Target, MIP18 family-like domain-containing protein from bacteria: MITEELVRAALTNVVDPEIGLDIVNLGLVYRIDVLENGHLVDIDMTLTTPACPAGPQIIEQARQAVLSLADVYKGLEEVKINLVWTPFWNPSLMSEDAREELGFY

Starting nanobody, numbered sequentially along the chain: EVQLVESGGGLVQPGGSLRLSCAASGSLENVVIVAWYRQAPGKGRELVAGILLGIYTNYADSVKGRFTISRDNAKNTLYLQMNSLRPEDTAVYYCAFLFRSDGTNRKPRYWGQGTLVTVSS

Backbone model:
Amino acid sequence: MITEELVRAALTNVVDPEIGLDIVNLGLVYRIDVLENGHLVDIDMTLTTPACPAGPQIIEQARQAVLSLADVYKGLEEVKINLVWTPFWNPSLMSEDAREELGFY
Amino acid sequence: EVQLVESGGGLVQPGGSLRLSCAASGSLENVVIVAWYRQAPGKGRELVAGILLGIYTNYADSVKGRFTISRDNAKNTLYLQMNSLRPEDTAVYYCAFLFRSDGTNRKPRYWGQGTLVTVSS
């Protein structure tokens, strides 16, 4: 059965092209719920700014990255990505590794 | 390619002020972080102040309220205004610009040569 941990791992393949780090280490993924006995994955995520020009690309890449898990976890049928702004993203949400890589700690 | 040249360092008494400048040549399109770092003798390099994505400013706790980072895009120049200087601010100060990846995993970071700030009575 698909798990939150597997979904989060898949999302590490999605890179924010402005910063060059994956959306998990950037702290853009706020909530992952595995619902309906693994048939539905429901995700809240955000972007570094509301004006982010790569926003639609990042969201679609996130959806596709999670949907690719269906190749192994045949019960997965639907992935829902919700773009949210509460809380607004800020750099303190980045992982320690991300802040160290950017030199912005 | 980008070249960074710092200036404005020198000897100043405690409580004094200095303004550091970092003149950048070349294209600054796609810059992600502009920042000042410092390195005191026998210590590692540390972030002093930085601007991420032109929006998010961060300061080391030791300089908050005393130092101000700013950028003049028309002159391609990054500034660090340093007020209420203390002996512990003595260090070589470096500006650095980090650019977003060019389609590889490489994130180019460029450094200036550094400018020495000495705070001593």
């Amino acid at each position: 059965m698909i798990t939150e941990e597997l979904v989060r791992a898949a999302l590490t393949n999605v890179v924010d092209p402005e910063i060059g780090l994956d959306i998990v280490n950037l702290g853009l993924v706020y909530r992952i719920d595995v619902l309906e006995n693994g048939h539905l994955v429901d995700i809240d995520m955000t972007l570094t700014t509301p004006a982010c020009p790569a926003g639609p690309q990042i969201i679609e890449q996130a959806r596709q990255a999670v949907l690719s898990l269906a190749d192994v976890y045949k019960g997965l049928e639907e992935v829902k990505i919700n773009l949210v702004w509460t809380p607004f993203w800020n750099p303190s949400l980045m992982s320690e590794d991300a802040r160290e890589e950017l030199g912005f700690y | 390619e980008v070249q960074l040249v710092e200036s404005g360092g020198g000897l100043v008494q405690p409580g004094g002020s200095l303004r550091l400048s970092c003149a950048a040549s070349g294209s600054l399109e796609n810059v992600v972080i502009v920042a000042w770092y410092r390195q005191a003798p026998g210590k590692g390099r540390e972030l002093v102040a930085g601007i991420l994505l032109g929006i998010y400013t961060n300061y080391a706790d030791s300089v908050k309220g005393r130092f101000t980072i700013s950028r003049d895009n028309a002159k391609n120049t990054l500034y660090l205004q340093m007020n209420s200087l203390r002996p512990e601010d003595t260090a070589v100060y470096y500006c650095a610009f980090l650019f977003r990846s060019d389609g590889t995993n490489r994130k180019p970071r460029y450094w200036g040569q550094g400018t020495l700030v000495t705070v001593s009575s």

All structures and binding effects here are computed, not measured.

## Variant 1

Does K107R impair binding to the target?

Prediction: No; binding is left intact. In CDR3, both Lys107 and arginine hydrogen-bond to the target's Gly20 backbone and form a salt bridge with its Glu101, so either long cation seems to serve. Added contacts, including target Leu21, bring no clear gain, and the parent sequence stays.

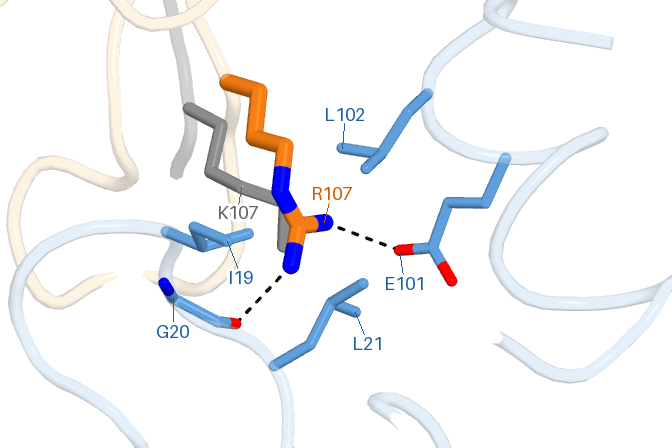
K107R near target Gly20, Leu21 and Glu101, with the old side chain gray, the new orange and target residues blue. These views use one predicted model apiece and draw its polar contacts as dashes; some don't hold up in repeat predictions, and the text doesn't count them.

## Variant 2

Does binding get worse or better with I33F+G50S+L52T+Y56F?

Prediction: Much worse, most likely, with no reliable placement on the target. The binder's Ile33, Gly50 and Leu52 border target Phe104, while Leu52 and Tyr56 cover target Trp89 and Pro91. Reshaping this hydrophobic surface may spoil the fit, but no single substitution can be blamed.

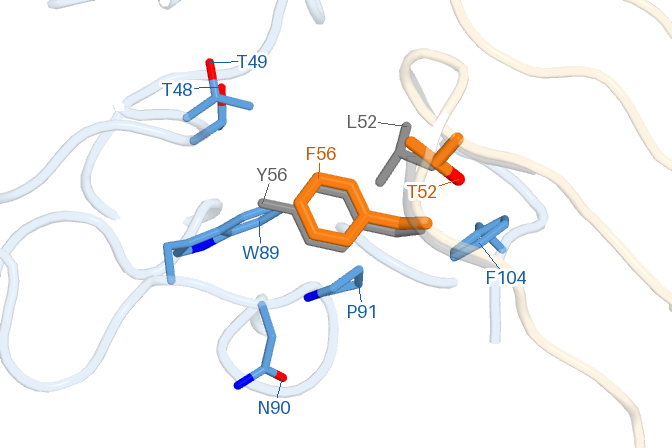
Y56F and L52T overlaid on the parent's pose, near target Trp89, Pro91 and Phe104.

## Variant 3

What verdict would you give V32P?

Prediction: Strongly unfavourable; binding goes down. Val32 in CDR1 rests against target Ile19, whereas the variant has no dependable bound arrangement. Proline restricts the backbone and removes its amide hydrogen, possibly distorting the loop.

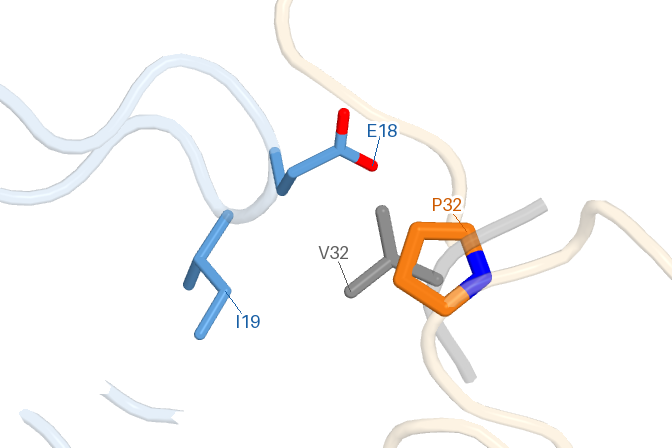
V32P beside target Glu18 and Ile19.

## Variant 4

Is the nanobody a worse binder after I51E+L52T+I55D+R100K?

Prediction: Yes, far worse, and its position becomes uncertain. CDR2 trades three hydrophobic residues, including the Leu52 that meets target Trp89, Pro91 and Phe104, for polar or acidic ones. That may be costly, although the change at Arg100, against target Glu18, is not separated out.

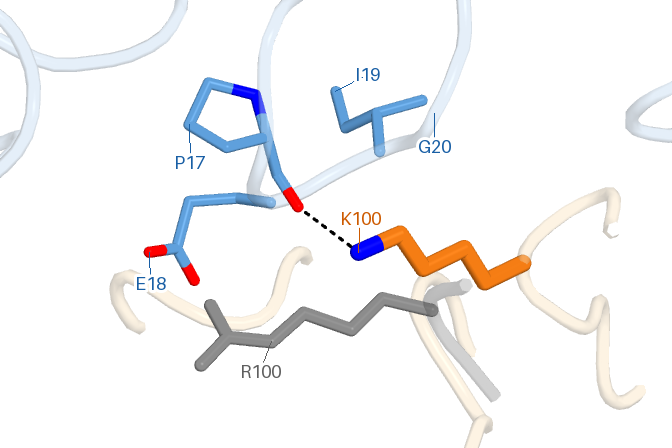
R100K near target Pro17, Glu18, Ile19 and Gly20.

## Variant 5

Is my colleague right that G50N binds more poorly than the parent sequence?

Prediction: Yes, much more poorly. Gly50 in CDR2 only brushes target Phe104; asparagine presses against it and hydrogen-bonds to the target's Gly103 backbone. However, binder Tyr37 and Arg109 lose their bonds to the target backbone, and binder Leu47 leaves Phe104. A side chain here appears to crowd its neighbours.

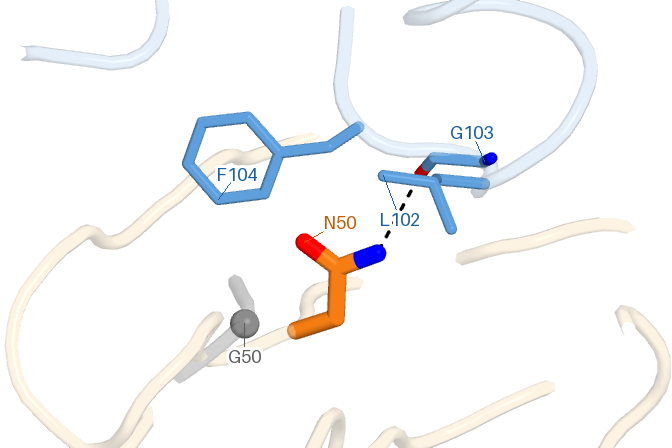
G50N beside target Leu102, Gly103 and Phe104.

## Variant 6

Does L53Y impair binding?

Prediction: Yes, severely. Leu53 in CDR2 lies against target Ile19, and with tyrosine no convincing complex emerges. The rigid ring may be too large for a space that suits leucine.

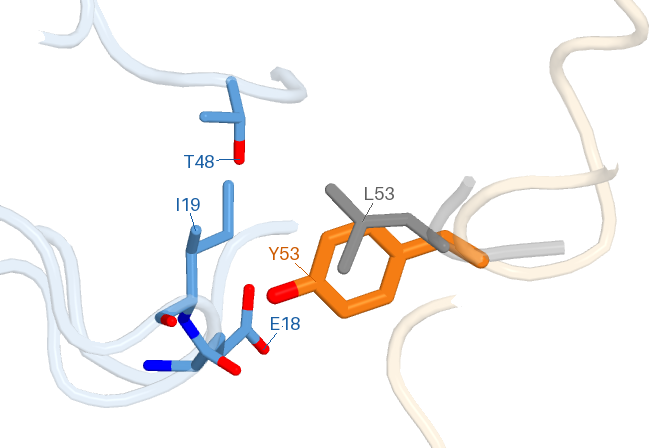
L53Y overlaid on the parent's pose, near target Glu18, Ile19 and Thr48.

## Variant 7

Does binding get worse or better with V32I?

Prediction: Better, most likely. Isoleucine keeps valine's branching and adds a carbon, yet only grazes target Glu18 and Ile19, while binder Lys107 gains contact with target Leu102. These contacts do not clearly explain the improvement. This becomes the parent sequence.

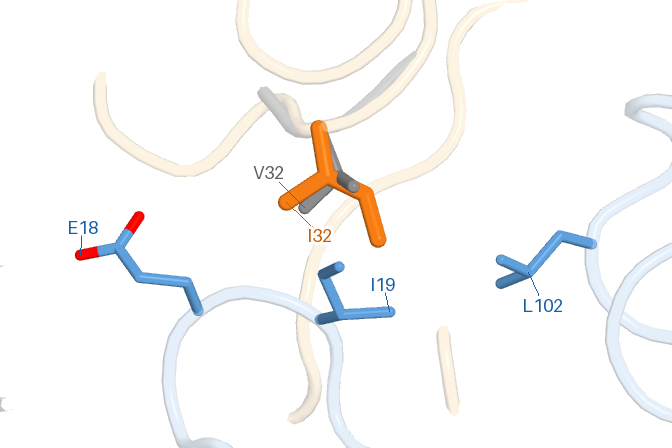
V32I near target Glu18, Ile19 and Leu102.

## Variant 8

What is your verdict on S101E?

Prediction: Neutral; binding is flat. Ser101 in CDR3 has no lasting target contact, and glutamate merely skims target Gly20, so its charge probably stays in solvent. The parent sequence is unchanged.

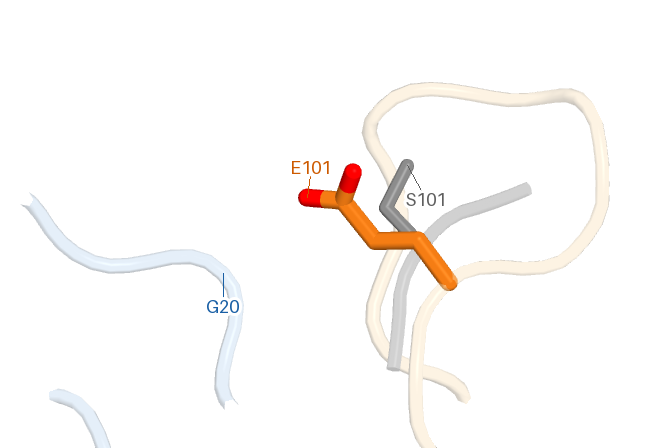
S101E near target Gly20.

## Variant 9

Is the nanobody a worse binder after I33V?

Prediction: No, it binds better. Ile33 in CDR1 sits against target Leu102 and Phe104, which valine touches only lightly, and binder Lys107 now nestles against target Gly20. The smaller side chain may let the surfaces settle together. I33V joins V32I in the parent sequence.

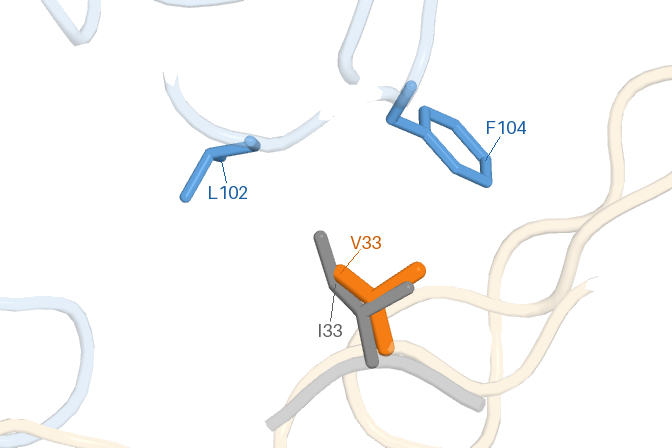
I33V beside target Leu102 and Phe104.

## Variant 10

Is it true that Y56Q binds more poorly than the parent sequence?

Prediction: Yes, far more poorly, with no trustworthy placement. Tyr56 in CDR2 hydrogen-bonds to the target's Thr48 backbone and lies across its Trp89 and Pro91. Glutamine can donate a hydrogen bond but presumably cannot replace that flat aromatic surface.

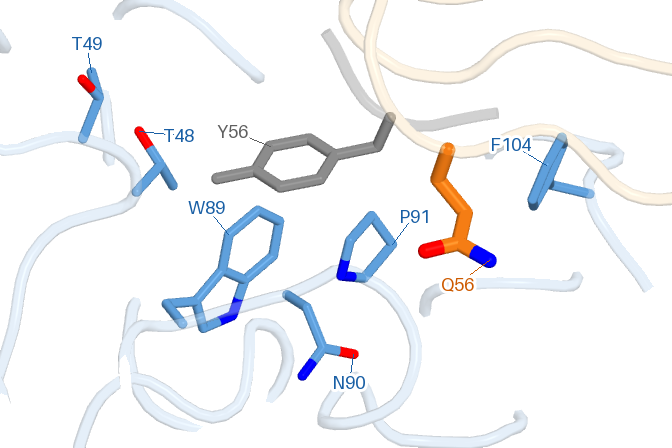
Y56Q near target Thr48, Trp89 and Pro91.

## Variant 11

Does G50L+L52K+L53Y+K107W impair binding?

Prediction: Yes, greatly, leaving the bound arrangement unresolved. The variant fills binder position 50, puts a charge by target Pro91 and Phe104, repeats the unfavourable L53Y and removes the cation paired with target Glu101. Any of these could contribute.

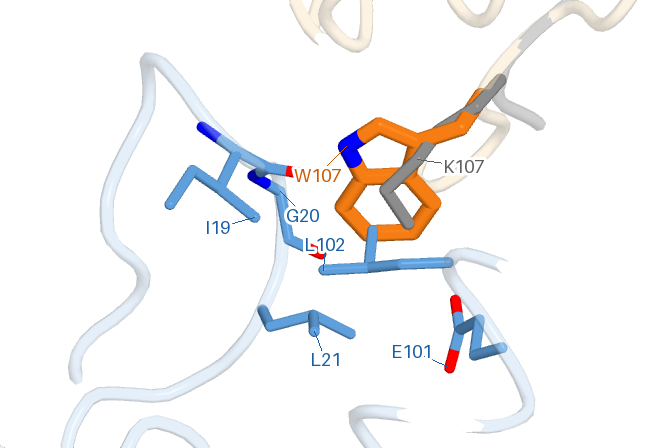
K107W overlaid on the parent's pose, near target Gly20, Glu101 and Leu102.

## Variant 12

Does binding get worse or better with V31I+N58R+R100K+D102R?

Prediction: Better, most likely. In CDR2, Arg58 keeps asparagine's contact with target Phe104 and bond to the Tyr105 backbone, and also lies along Tyr105. In CDR3, Lys100 retains arginine's contact with target Glu18, adds Ile19 and Gly20, and hydrogen-bonds to the Pro17 backbone. Binder positions 31 and 102 make no persistent contact before or after. Long cations may suit these exposed loops, but credit cannot be divided. All four substitutions enter the parent sequence.

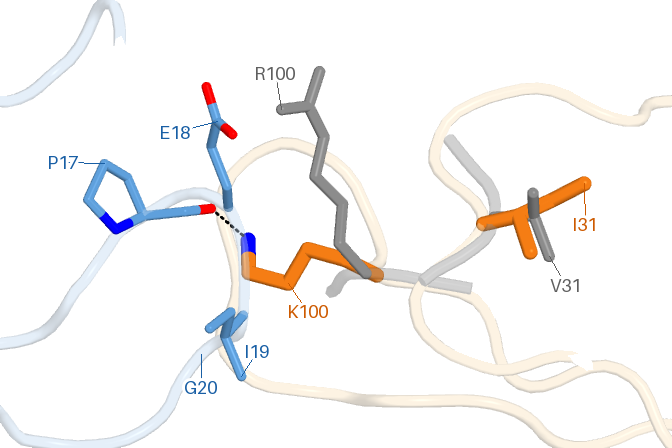
R100K and V31I, with target Pro17, Glu18, Ile19 and Gly20.

## Variant 13

What verdict would you give Y56V?

Prediction: Strongly unfavourable, with no credible complex. Valine is hydrophobic but probably too short to cover target Trp89 and Pro91, and its side chain cannot hydrogen-bond to target Thr48. Together with Y56Q, this suggests that neither polarity nor hydrophobicity alone suffices.

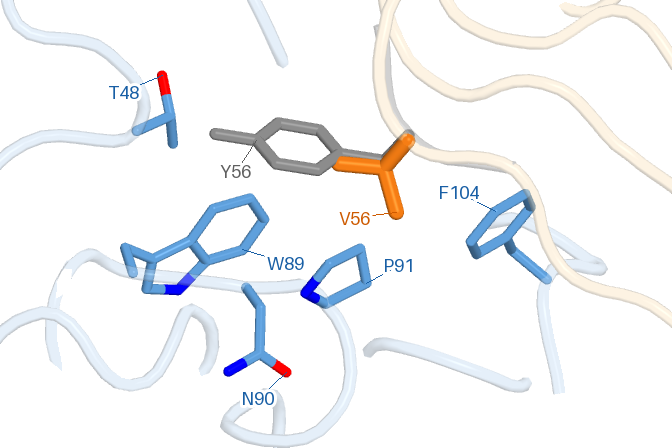
Y56V overlaid on the parent's pose, near target Thr48, Trp89 and Pro91.

## Variant 14

Is the nanobody a worse binder after I32T+L53G+R58K+R109S?

Prediction: Yes, far worse, and it cannot be placed reliably. Binder Ile32 and Leu53 both give up hydrophobic surface facing target Ile19, Arg58 is replaced beside target Tyr105, and serine is probably too short for Arg109's bonds to the backbone of target Glu101 and Leu102. The individual costs are unknown.

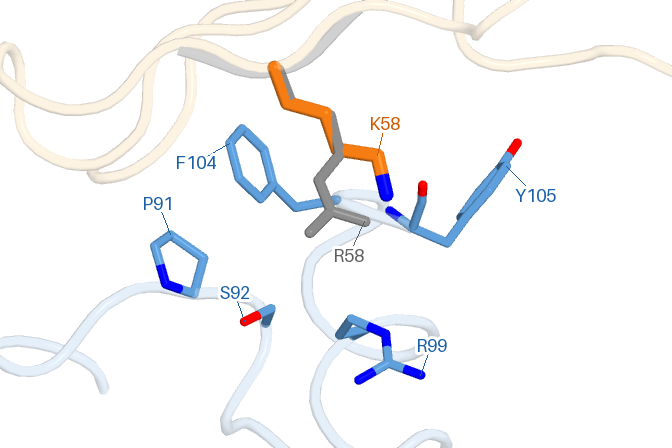
R58K overlaid on the parent's pose, near target Phe104 and Tyr105.

## Variant 15

My colleague thinks K107Y binds more poorly than the parent sequence. Is that so?

Prediction: Yes, much more poorly. Tyrosine keeps lysine's contacts with target Gly20, Leu21, Glu101 and Leu102 and adds a bond to the target's Ile19 backbone, but the salt bridge to Glu101 passes to binder Arg106. Binder Leu52 also leaves target Trp89, and binder Lys100 and Asn105 leave Gly20. Since arginine is tolerated, position 107 seems to need a flexible cation.

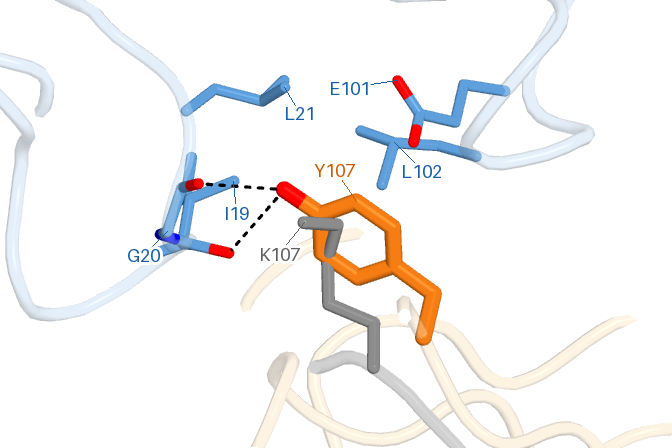
K107Y near target Ile19, Gly20 and Glu101.

## Variant 16

Does L52Q+R58G+K107T+R109Y impair binding?

Prediction: Yes, severely; no clear bound arrangement remains. Binder positions 52 and 58, both against target Phe104, become polar and bare respectively, while both CDR3 cations facing target Glu101 disappear. The damage may well be shared.

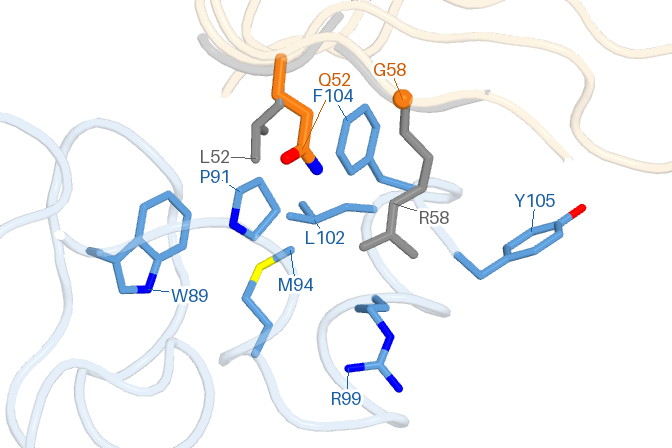
L52Q and R58G overlaid on the parent's pose, near target Trp89, Phe104 and Tyr105.

## Variant 17

Does binding get worse or better with I32M+Y56W+L98Y+R109Q?

Prediction: Much worse, most likely, and the placement is doubtful. Larger rings replace binder Tyr56, by target Trp89, and Leu98, by target Leu102, which may cause crowding. The side chains meeting target Ile19 and the Glu101 backbone change too, so the cause stays open.

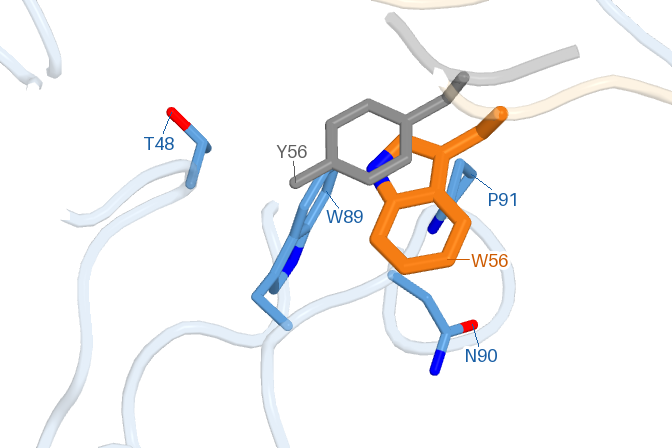
Y56W near target Thr48, Trp89 and Pro91.

## Variant 18

What is your verdict on I51V?

Prediction: Neutral; binding is flat. At this CDR2 position, both isoleucine and valine make only glancing contact with target Phe104, so the missing carbon apparently matters little. The parent sequence stays.

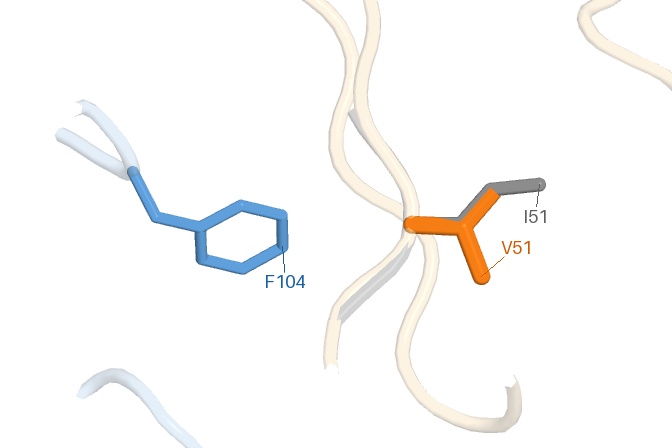
I51V near target Phe104.

## Variant 19

Is the nanobody a worse binder after I32M?

Prediction: Yes, far worse. Methionine still meets target Ile19, but binder Leu53 shifts from Ile19 to Trp89, which binder Leu52 leaves. Binder Leu47 loses its backbone bond to target Tyr105, and new Tyr56 contacts do not compensate. The longer, unbranched chain may unsettle a fit that valine and isoleucine support.

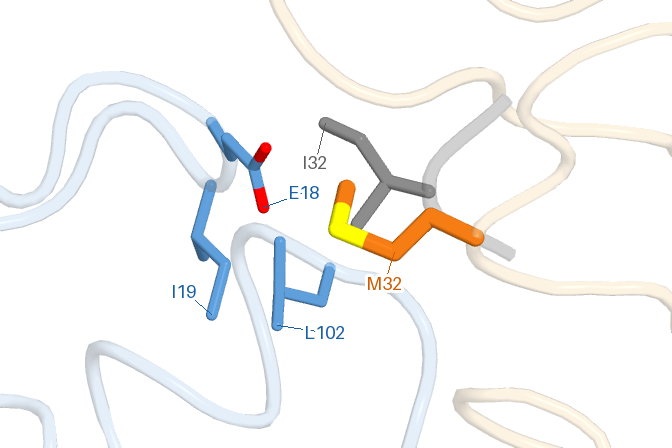
I32M near target Glu18, Ile19 and Leu102.

## What the target wants

The best design carries V31I+V32I+I33V+N58R+R100K+D102R and is predicted to bind far better than the start, with a confidently modelled interface.

Its sequence: EVQLVESGGGLVQPGGSLRLSCAASGSLENIIVVAWYRQAPGKGRELVAGILLGIYTRYADSVKGRFTISRDNAKNTLYLQMNSLRPEDTAVYYCAFLFKSRGTNRKPRYWGQGTLVTVSS

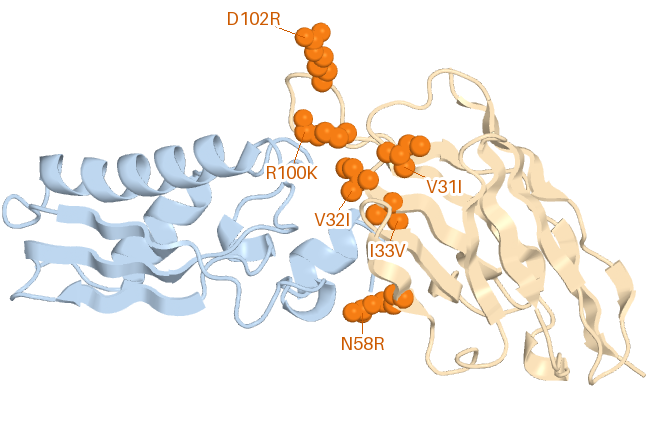
The final complex, with the target pale blue, the binder pale orange and side chains that differ from the start as orange spheres.

The predictions favour closely fitted hydrophobic side chains on the binder: Ile32 and Leu53 against target Ile19, Leu52 against target Trp89, Pro91 and Phe104, and the smaller valine at 33. Binder position 56 does best with tyrosine, which combines a ring over Trp89 and Pro91 with a hydrogen bond to the target's Thr48 backbone. Framework Tyr37 and Leu47, together with Arg58, hold the target's tail from Gly103 to Tyr105.

In CDR3, the predictions favour long cations: lysine or arginine at 107 for target Glu101, with Lys100 and Arg109 bonding to the target backbone, although those two are never tested alone. Binder positions 51 and 101 tolerate the substitutions tried.

The computed results argue against proline or methionine at 32, asparagine in place of Gly50, tyrosine at 53 or 107, and loss of the ring at 56. They also suggest that a new contact is worth little if it displaces established ones nearby.